The target was a bacterial MerR family transcriptional regulator: MTITEASRRYGLTPDTLRYYERIGLIPRVPRTPSGRRDYDETACGWIELMKCMRAAGVQIEALIEYVRLCREPGDTAAARREILLSQRALLQARVEDMQQALRRLDHKIALCGERKGPA

The starting design was an 87-residue minibinder: GSAEDLYRAMMDVFDEFEGRVDERILRQIREKIERAYRRTKRENGGASDEEIIKAFVSEFFDELEDIEDEIKDYEFMFRLIDVINRF

Computed backbone of the complex, before any changes:
């Protein structure tokens, strides 16, 4: 598909898609014989992964390194796993913070029945 | 309009990152946004909001090209990109 079609499908401006390629957030997109970008199934798969990981709050620099390792010759599975585990740990810490906030809110809710002041 | 709303939304991102990003780079990016907005505003009388927004975004990325390799704070840059892609 063309860059215009990919832009429409994924809700990203063409300039954004080109920027993603330039910084290595997605791998190099294949070109047609005329030199235009051809977003094939593989390129679309990378865009979808990227949108999913960004929605989860994964660090962009970590994703750039992950993509680089996917493209590197040789066995990079252990290094790629380490990146994902590190990002999972960061996400888990945020979940724990949110759970703490919920516990504090629950405590304040319980106190509202006793007509105490704010805090 | 819409291009003005996008401009203001992009400028609001800077407040969130004050003191966290290289101030020289932030100043350069701010100047490029301002220049792109002024040029777009001058050149697009009578165009639709959608056309003006597209021109503004295109002009901003064109302005950014000369320092793109120096921008390593992806959190800041992607907050700008998120704003852009909502419009």
């Amino acid at each position: 598909m063309t860059i215009t079609e990919a832009s429409r499908r994924y809700g990203l401006t063409p300039d954004t898609l080109r920027y993603y390629e330039r910084i290595g957030l997605i791998p190099r997109v294949p070109r047609t014989p005329s030199g235009r970008r051809d977003y094939d199934e593989t390129a679309c798969g990378w865009i979808e992964l990227m949108k999913c990981m960004r929605a989860a709050g994964v660090q962009i620099e970590a994703l750039i390194e992950y993509v680089r390792l996917c493209r590197e010759p040789g066995d990079t599975a252990a290094a790629r796993r380490e990146i994902l585990l590190s990002q999972r740990a960061l996400l888990q810490a945020r979940v724990e913070d949110m759970q703490q906030a919920l516990r504090r809110l629950d405590h304040k809710i319980a106190l509202c029945g006793e007509r105490k002041g704010p805090a | 309009g819409s291009a003005e709303d996008l401009y203001r939304a992009m400028m609001d991102v800077f407040d969130e990152f004050e003191g966290r990003v290289d101030e020289r780079i932030l100043r350069q990016i701010r100047e490029k946004i301002e220049r792109a907005y002024r040029r777009t505003k001058r050149e697009n009388g009578g165009a639709s909001d959608e056309e003006i927004i597209k021109a503004f975004v295109s002009e901003f990325f064109d302005e950014l090209e000369d320092i793109e390799d120096e921008i390593k704070d992806y959190e800041f840059m992607f907050r700008l990109i998120d704003v852009i892609n909502r419009f």

The site on the target was mostly helical. Tyr19, Tyr20, Ile23, Ile60 and Ile64 offered aromatic and aliphatic surface, Asp15, Arg22 and Arg54 supplied charges, and Thr13 and Thr16 presented hydroxyl groups. The binder met them with helix 3, helix 4 and the connecting loop. All structures and binding outcomes described here were computed, and none was measured.

The first variant combined F78G, I81A and N85D in binder helix 4. Phe78 had rested against target Tyr19, Tyr20, Ile23, Leu25, Arg54 and Ile60. Binder Ile81 had touched target Tyr19, while binder Asn85 had touched target Leu12 and hydrogen-bonded to Thr16 and the Thr13 backbone. The variant was predicted to bind more tightly and became the incumbent, the design on which new substitutions were made.

Gly78 only grazed the target, Ala81 lay against target Tyr20, and Asp85 kept the earlier hydrogen bonds while adding one to the side chain of target Thr13. The binder's unchanged Glu75 now reached target Gln59 and Ile60. Smaller side chains may have let the helix settle differently, and a carboxylate is a good acceptor for threonine hydroxyls, but no substitution could be credited alone.

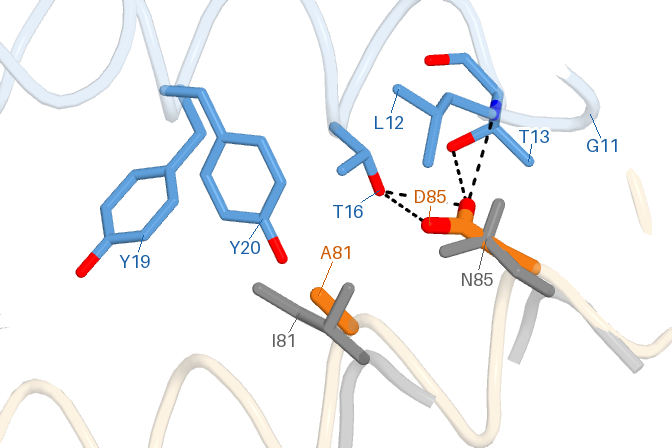
N85D and I81A are shown near target Thr13, Thr16, Tyr19 and Tyr20, with old side chains gray, new ones orange and target residues blue. The close-ups each come from a single predicted structure, whose polar contacts are dashed; the text goes by what most predictions agree on, which may be fewer bonds.

A81M, I84A and D85A changed the alanine on target Tyr20, an isoleucine that brushed Thr13, and the aspartate bonded to Thr13 and Thr16. This variant was predicted to bind far more weakly than the incumbent, and no reliable complex emerged from which to read new contacts. Alanine cannot make the aspartate's hydrogen bonds, and methionine may have crowded the tyrosine.

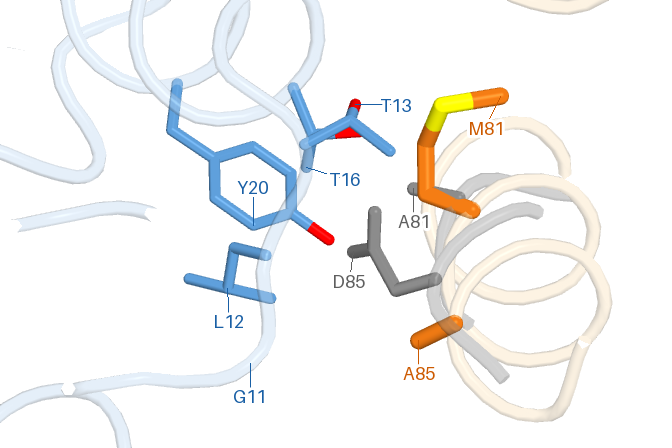
D85A and A81M appear beside target Leu12, Thr13, Thr16 and Tyr20.

F61K and E68R replaced a helix 3 phenylalanine lying against target Asp15 and Tyr19, and a loop glutamate that touched target Tyr19 and formed a salt bridge with Arg22. Predicted binding was much weaker, with the binder's placement uncertain. Likely costs were the loss of aromatic packing and a positive charge facing the target's arginine.

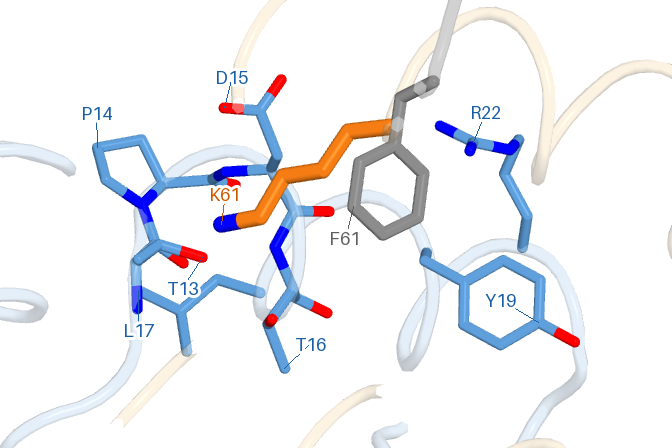
F61K is overlaid on the incumbent's pose near target Asp15, Tyr19 and Arg22.

E68W and A81I altered the same glutamate and the alanine beside target Tyr20. The result was expected to bind far more weakly. Its contacts could not be assigned, but tryptophan cannot form a salt bridge, and restoring isoleucine may have spoiled the fit of helix 4.

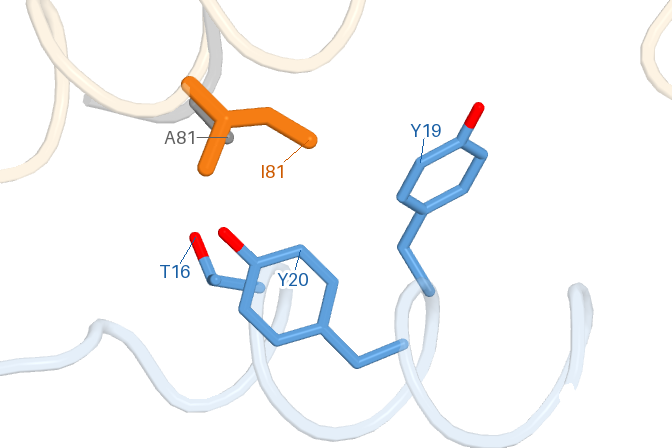
A81I is shown with target Thr16, Tyr19 and Tyr20.

M77A, G78A and D85N acted on a methionine touching target Tyr19, the glycine near Tyr20, Arg54 and Ile60, and the threonine-binding aspartate. Modelled binding weakened sharply, leaving no dependable structure. Shortening the methionine probably removed hydrophobic contact, while the added methyl at binder position 78 or the lost charge at 85 could also have mattered.

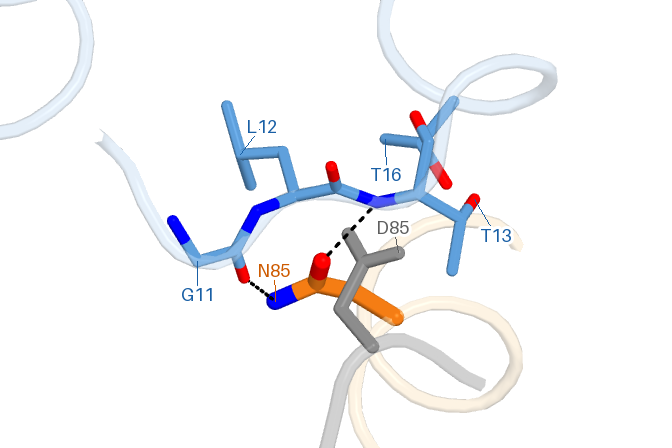
D85N appears with target Gly11, Leu12, Thr13 and Thr16.

F61E, E75N and A81Y changed the phenylalanine on target Asp15 and Tyr19, the glutamate hydrogen-bonded to the target's Ile60 backbone, and the alanine on Tyr20. The variant was predicted to bind much more weakly and had no clear docking position. Plausibly, the new glutamate repelled target Asp15, asparagine fell short of the backbone, and tyrosine needed too much room.

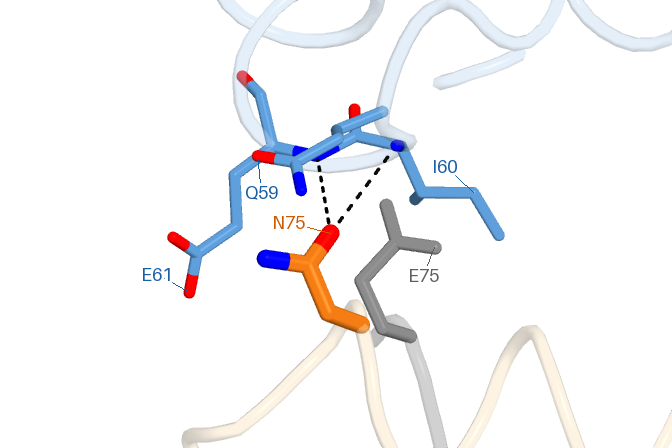
E75N is shown beside target Gln59, Ile60 and Glu61.

F61E was then paired with Y74F, at a helix 4 tyrosine that contacted target Ile23, Ile60, Glu61 and Ile64. Computed binding was again far weaker, and the interface was unresolved. Y74F removed only a hydroxyl, so placing an acid near target Asp15 seemed the likelier cause, although the pair did not separate the effects.

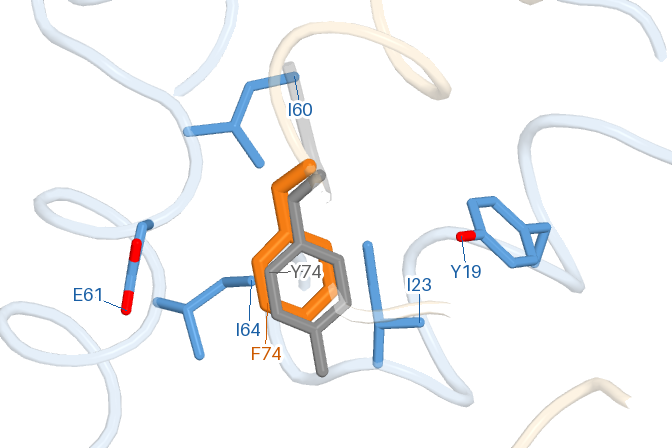
Y74F is superimposed on the incumbent's pose among target Ile23, Ile60, Glu61 and Ile64.

D82S and I84V shortened the aspartate paired with target Arg54 and the isoleucine at the edge of target Thr13. This design was predicted to bind far more weakly, without a trustworthy bound arrangement. Because the isoleucine had made so little contact, loss of the salt bridge was the more natural explanation.

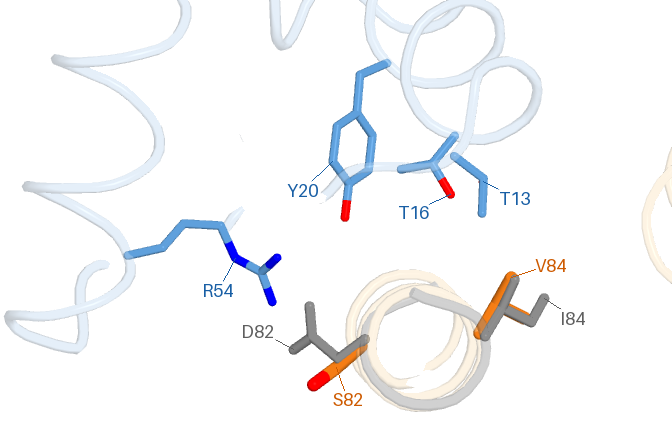
D82S and I84V are laid onto the incumbent's pose near target Thr13, Thr16, Tyr20 and Arg54.

E68F, Y74I and D85E replaced the partner of target Arg22, the tyrosine on the target's isoleucines, and the aspartate at its threonines. Predicted affinity fell steeply, and the new contacts were uncertain. A charge pair and the tyrosine's broad ring were gone. Glutamate preserved the charge at binder position 85, but its extra methylene may have misplaced the carboxylate.

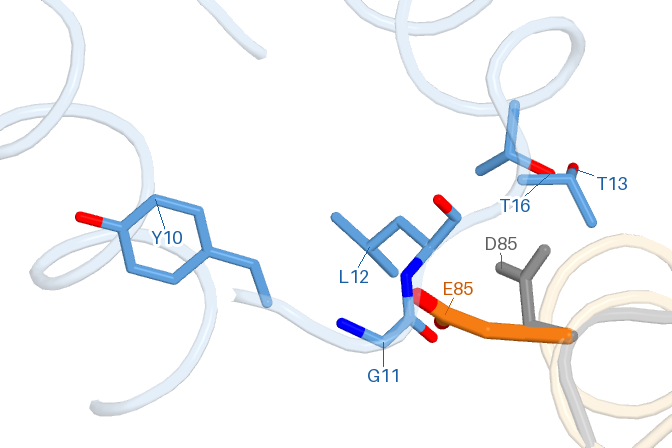
D85E is overlaid on the incumbent's pose beside target Leu12, Thr13 and Thr16.

F61V and E75Q changed the ring against target Asp15 and Tyr19 and the glutamate at Gln59 and Ile60. The pair was expected to bind much more weakly and gave no convincing complex. Valine is hydrophobic but probably lacked the ring's reach, and neutral glutamine may have held the backbone less firmly than a carboxylate.

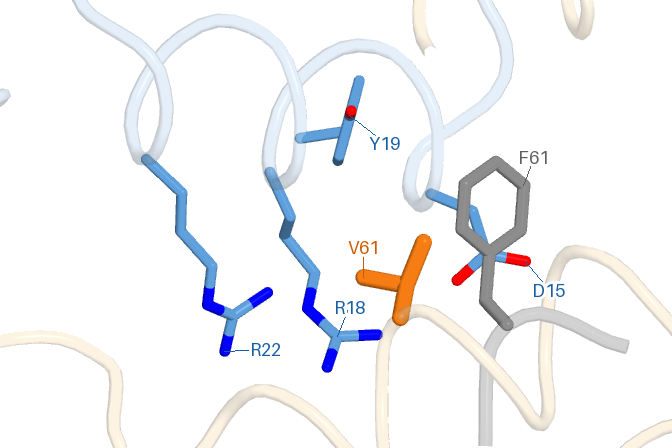
F61V appears with target Asp15, Arg18, Tyr19 and Arg22.

Y74F, E75N and D82E altered the helix 4 residues that met the target's isoleucine patch, Ile60 backbone and Arg54, respectively. Binding was predicted to be far weaker, with no well-defined orientation. Each change was chemically modest, which suggested that this face depended on details such as side-chain length, charge or a hydroxyl.

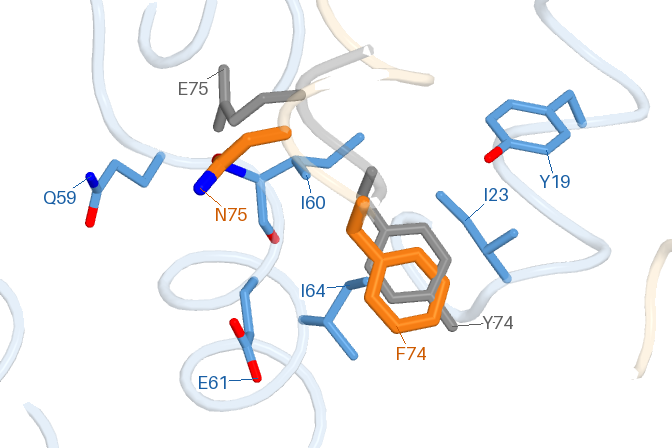
Y74F and E75N are shown near target Ile23, Gln59, Ile60, Glu61 and Ile64.

F61M and E75T revisited the phenylalanine on target Tyr19 and the glutamate at target Ile60. The variant was computed to bind much more weakly and could not be placed reliably. Flexible methionine may have been a poor substitute for a flat ring, and threonine was perhaps too short for the backbone hydrogen bond.

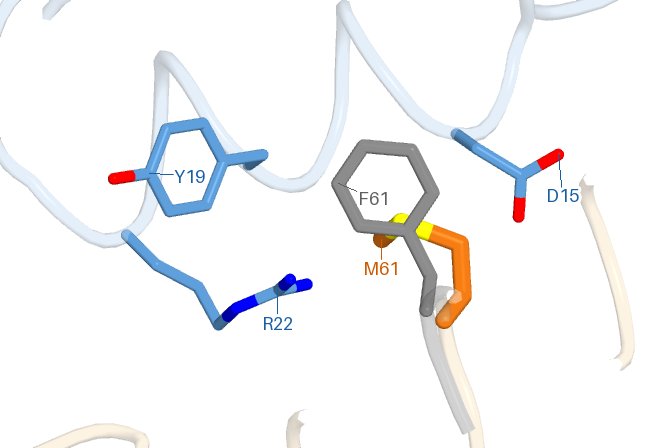
F61M is superimposed on the incumbent's pose by target Asp15, Tyr19 and Arg22.

F61N and E75Y put a small amide and an aromatic ring at those same contacts. Predicted binding dropped greatly, and the geometry remained in doubt. Asparagine presumably offered target Tyr19 little surface, while tyrosine was unlikely to mimic the glutamate's carboxylate.

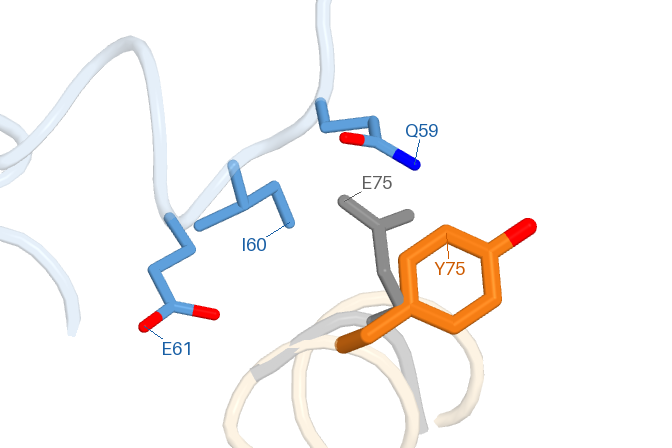
E75Y is laid onto the incumbent's pose alongside target Gln59, Ile60 and Glu61.

V57W, A81W and D85N replaced a helix 3 valine touching target Asp15, the alanine on Tyr20, and the aspartate at Thr13 and Thr16. This combination was predicted to bind far more weakly. No credible structure showed why, though either tryptophan could have held the helices away from the target.

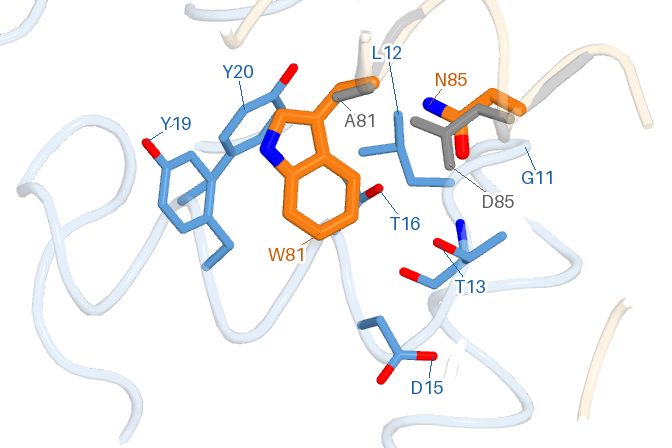
D85N and A81W are overlaid on the incumbent's pose near target Thr13, Thr16, Tyr19 and Tyr20.

F61N, Y74D and A81L changed the ring on target Tyr19, the ring on the target's isoleucines, and the alanine on Tyr20. Modelled binding was much weaker, with no settled interface. Aspartate would be costly to bury against isoleucines, and leucine fitted the pattern of larger residues at binder position 81 accompanying weaker predictions.

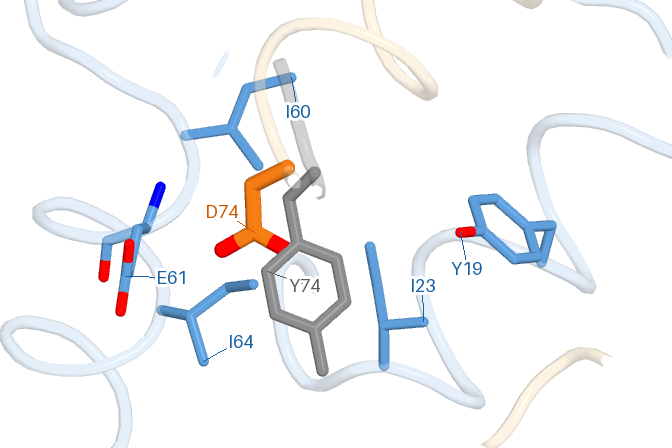
Y74D is superimposed on the incumbent's pose among target Ile23, Ile60, Glu61 and Ile64.

E23P and V57I changed a glutamate in binder helix 2, which had no consistent contact with the target, and the valine against target Asp15. The variant was predicted to bind more tightly, and both substitutions were kept. Binder Pro23 likewise made no lasting contact, and Ile57 still touched target Asp15, so the contacts did not explain the gain. Isoleucine may have filled space better, or proline may have stiffened the binder locally.

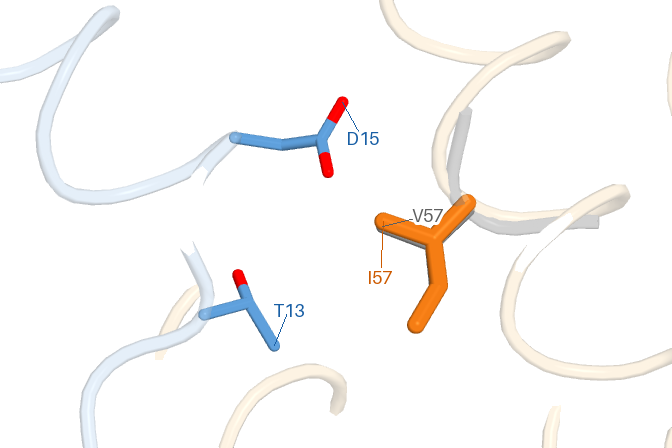
V57I is shown beside target Thr13 and Asp15.

That variant was the best overall. It carried E23P, V57I, F78G, I81A and N85D, had a confidently modelled interface, and was predicted to bind far more tightly than the starting design.

Its sequence was: GSAEDLYRAMMDVFDEFEGRVDPRILRQIREKIERAYRRTKRENGGASDEEIIKAFISEFFDELEDIEDEIKDYEFMGRLADVIDRF

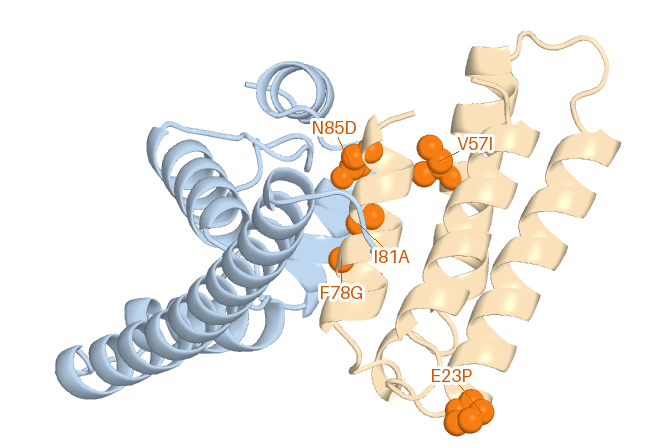
The final complex is shown with the target pale blue, the binder pale orange, and side chains that differ from the start as orange spheres.

The predictions favored a binder that covered the target's hydrophobic surface, with binder Phe61 and Met77 on target Tyr19 and binder Tyr74 on the isoleucine patch. Around these they favored acidic binder residues: Glu68 for target Arg22, Asp82 for target Arg54, Glu75 for the target's Ile60 backbone, and Asp85 for target Thr13 and Thr16. Small residues suited binder positions 78 and 81, and a medium aliphatic side chain suited 57, accompanied by proline at 23.

The predictions disfavored variants that enlarged position 81, removed the ring at 61, or changed the charge or length of those acids. Since every substitution was tested alongside others, these preferences were better supported as a pattern than as rules for single positions.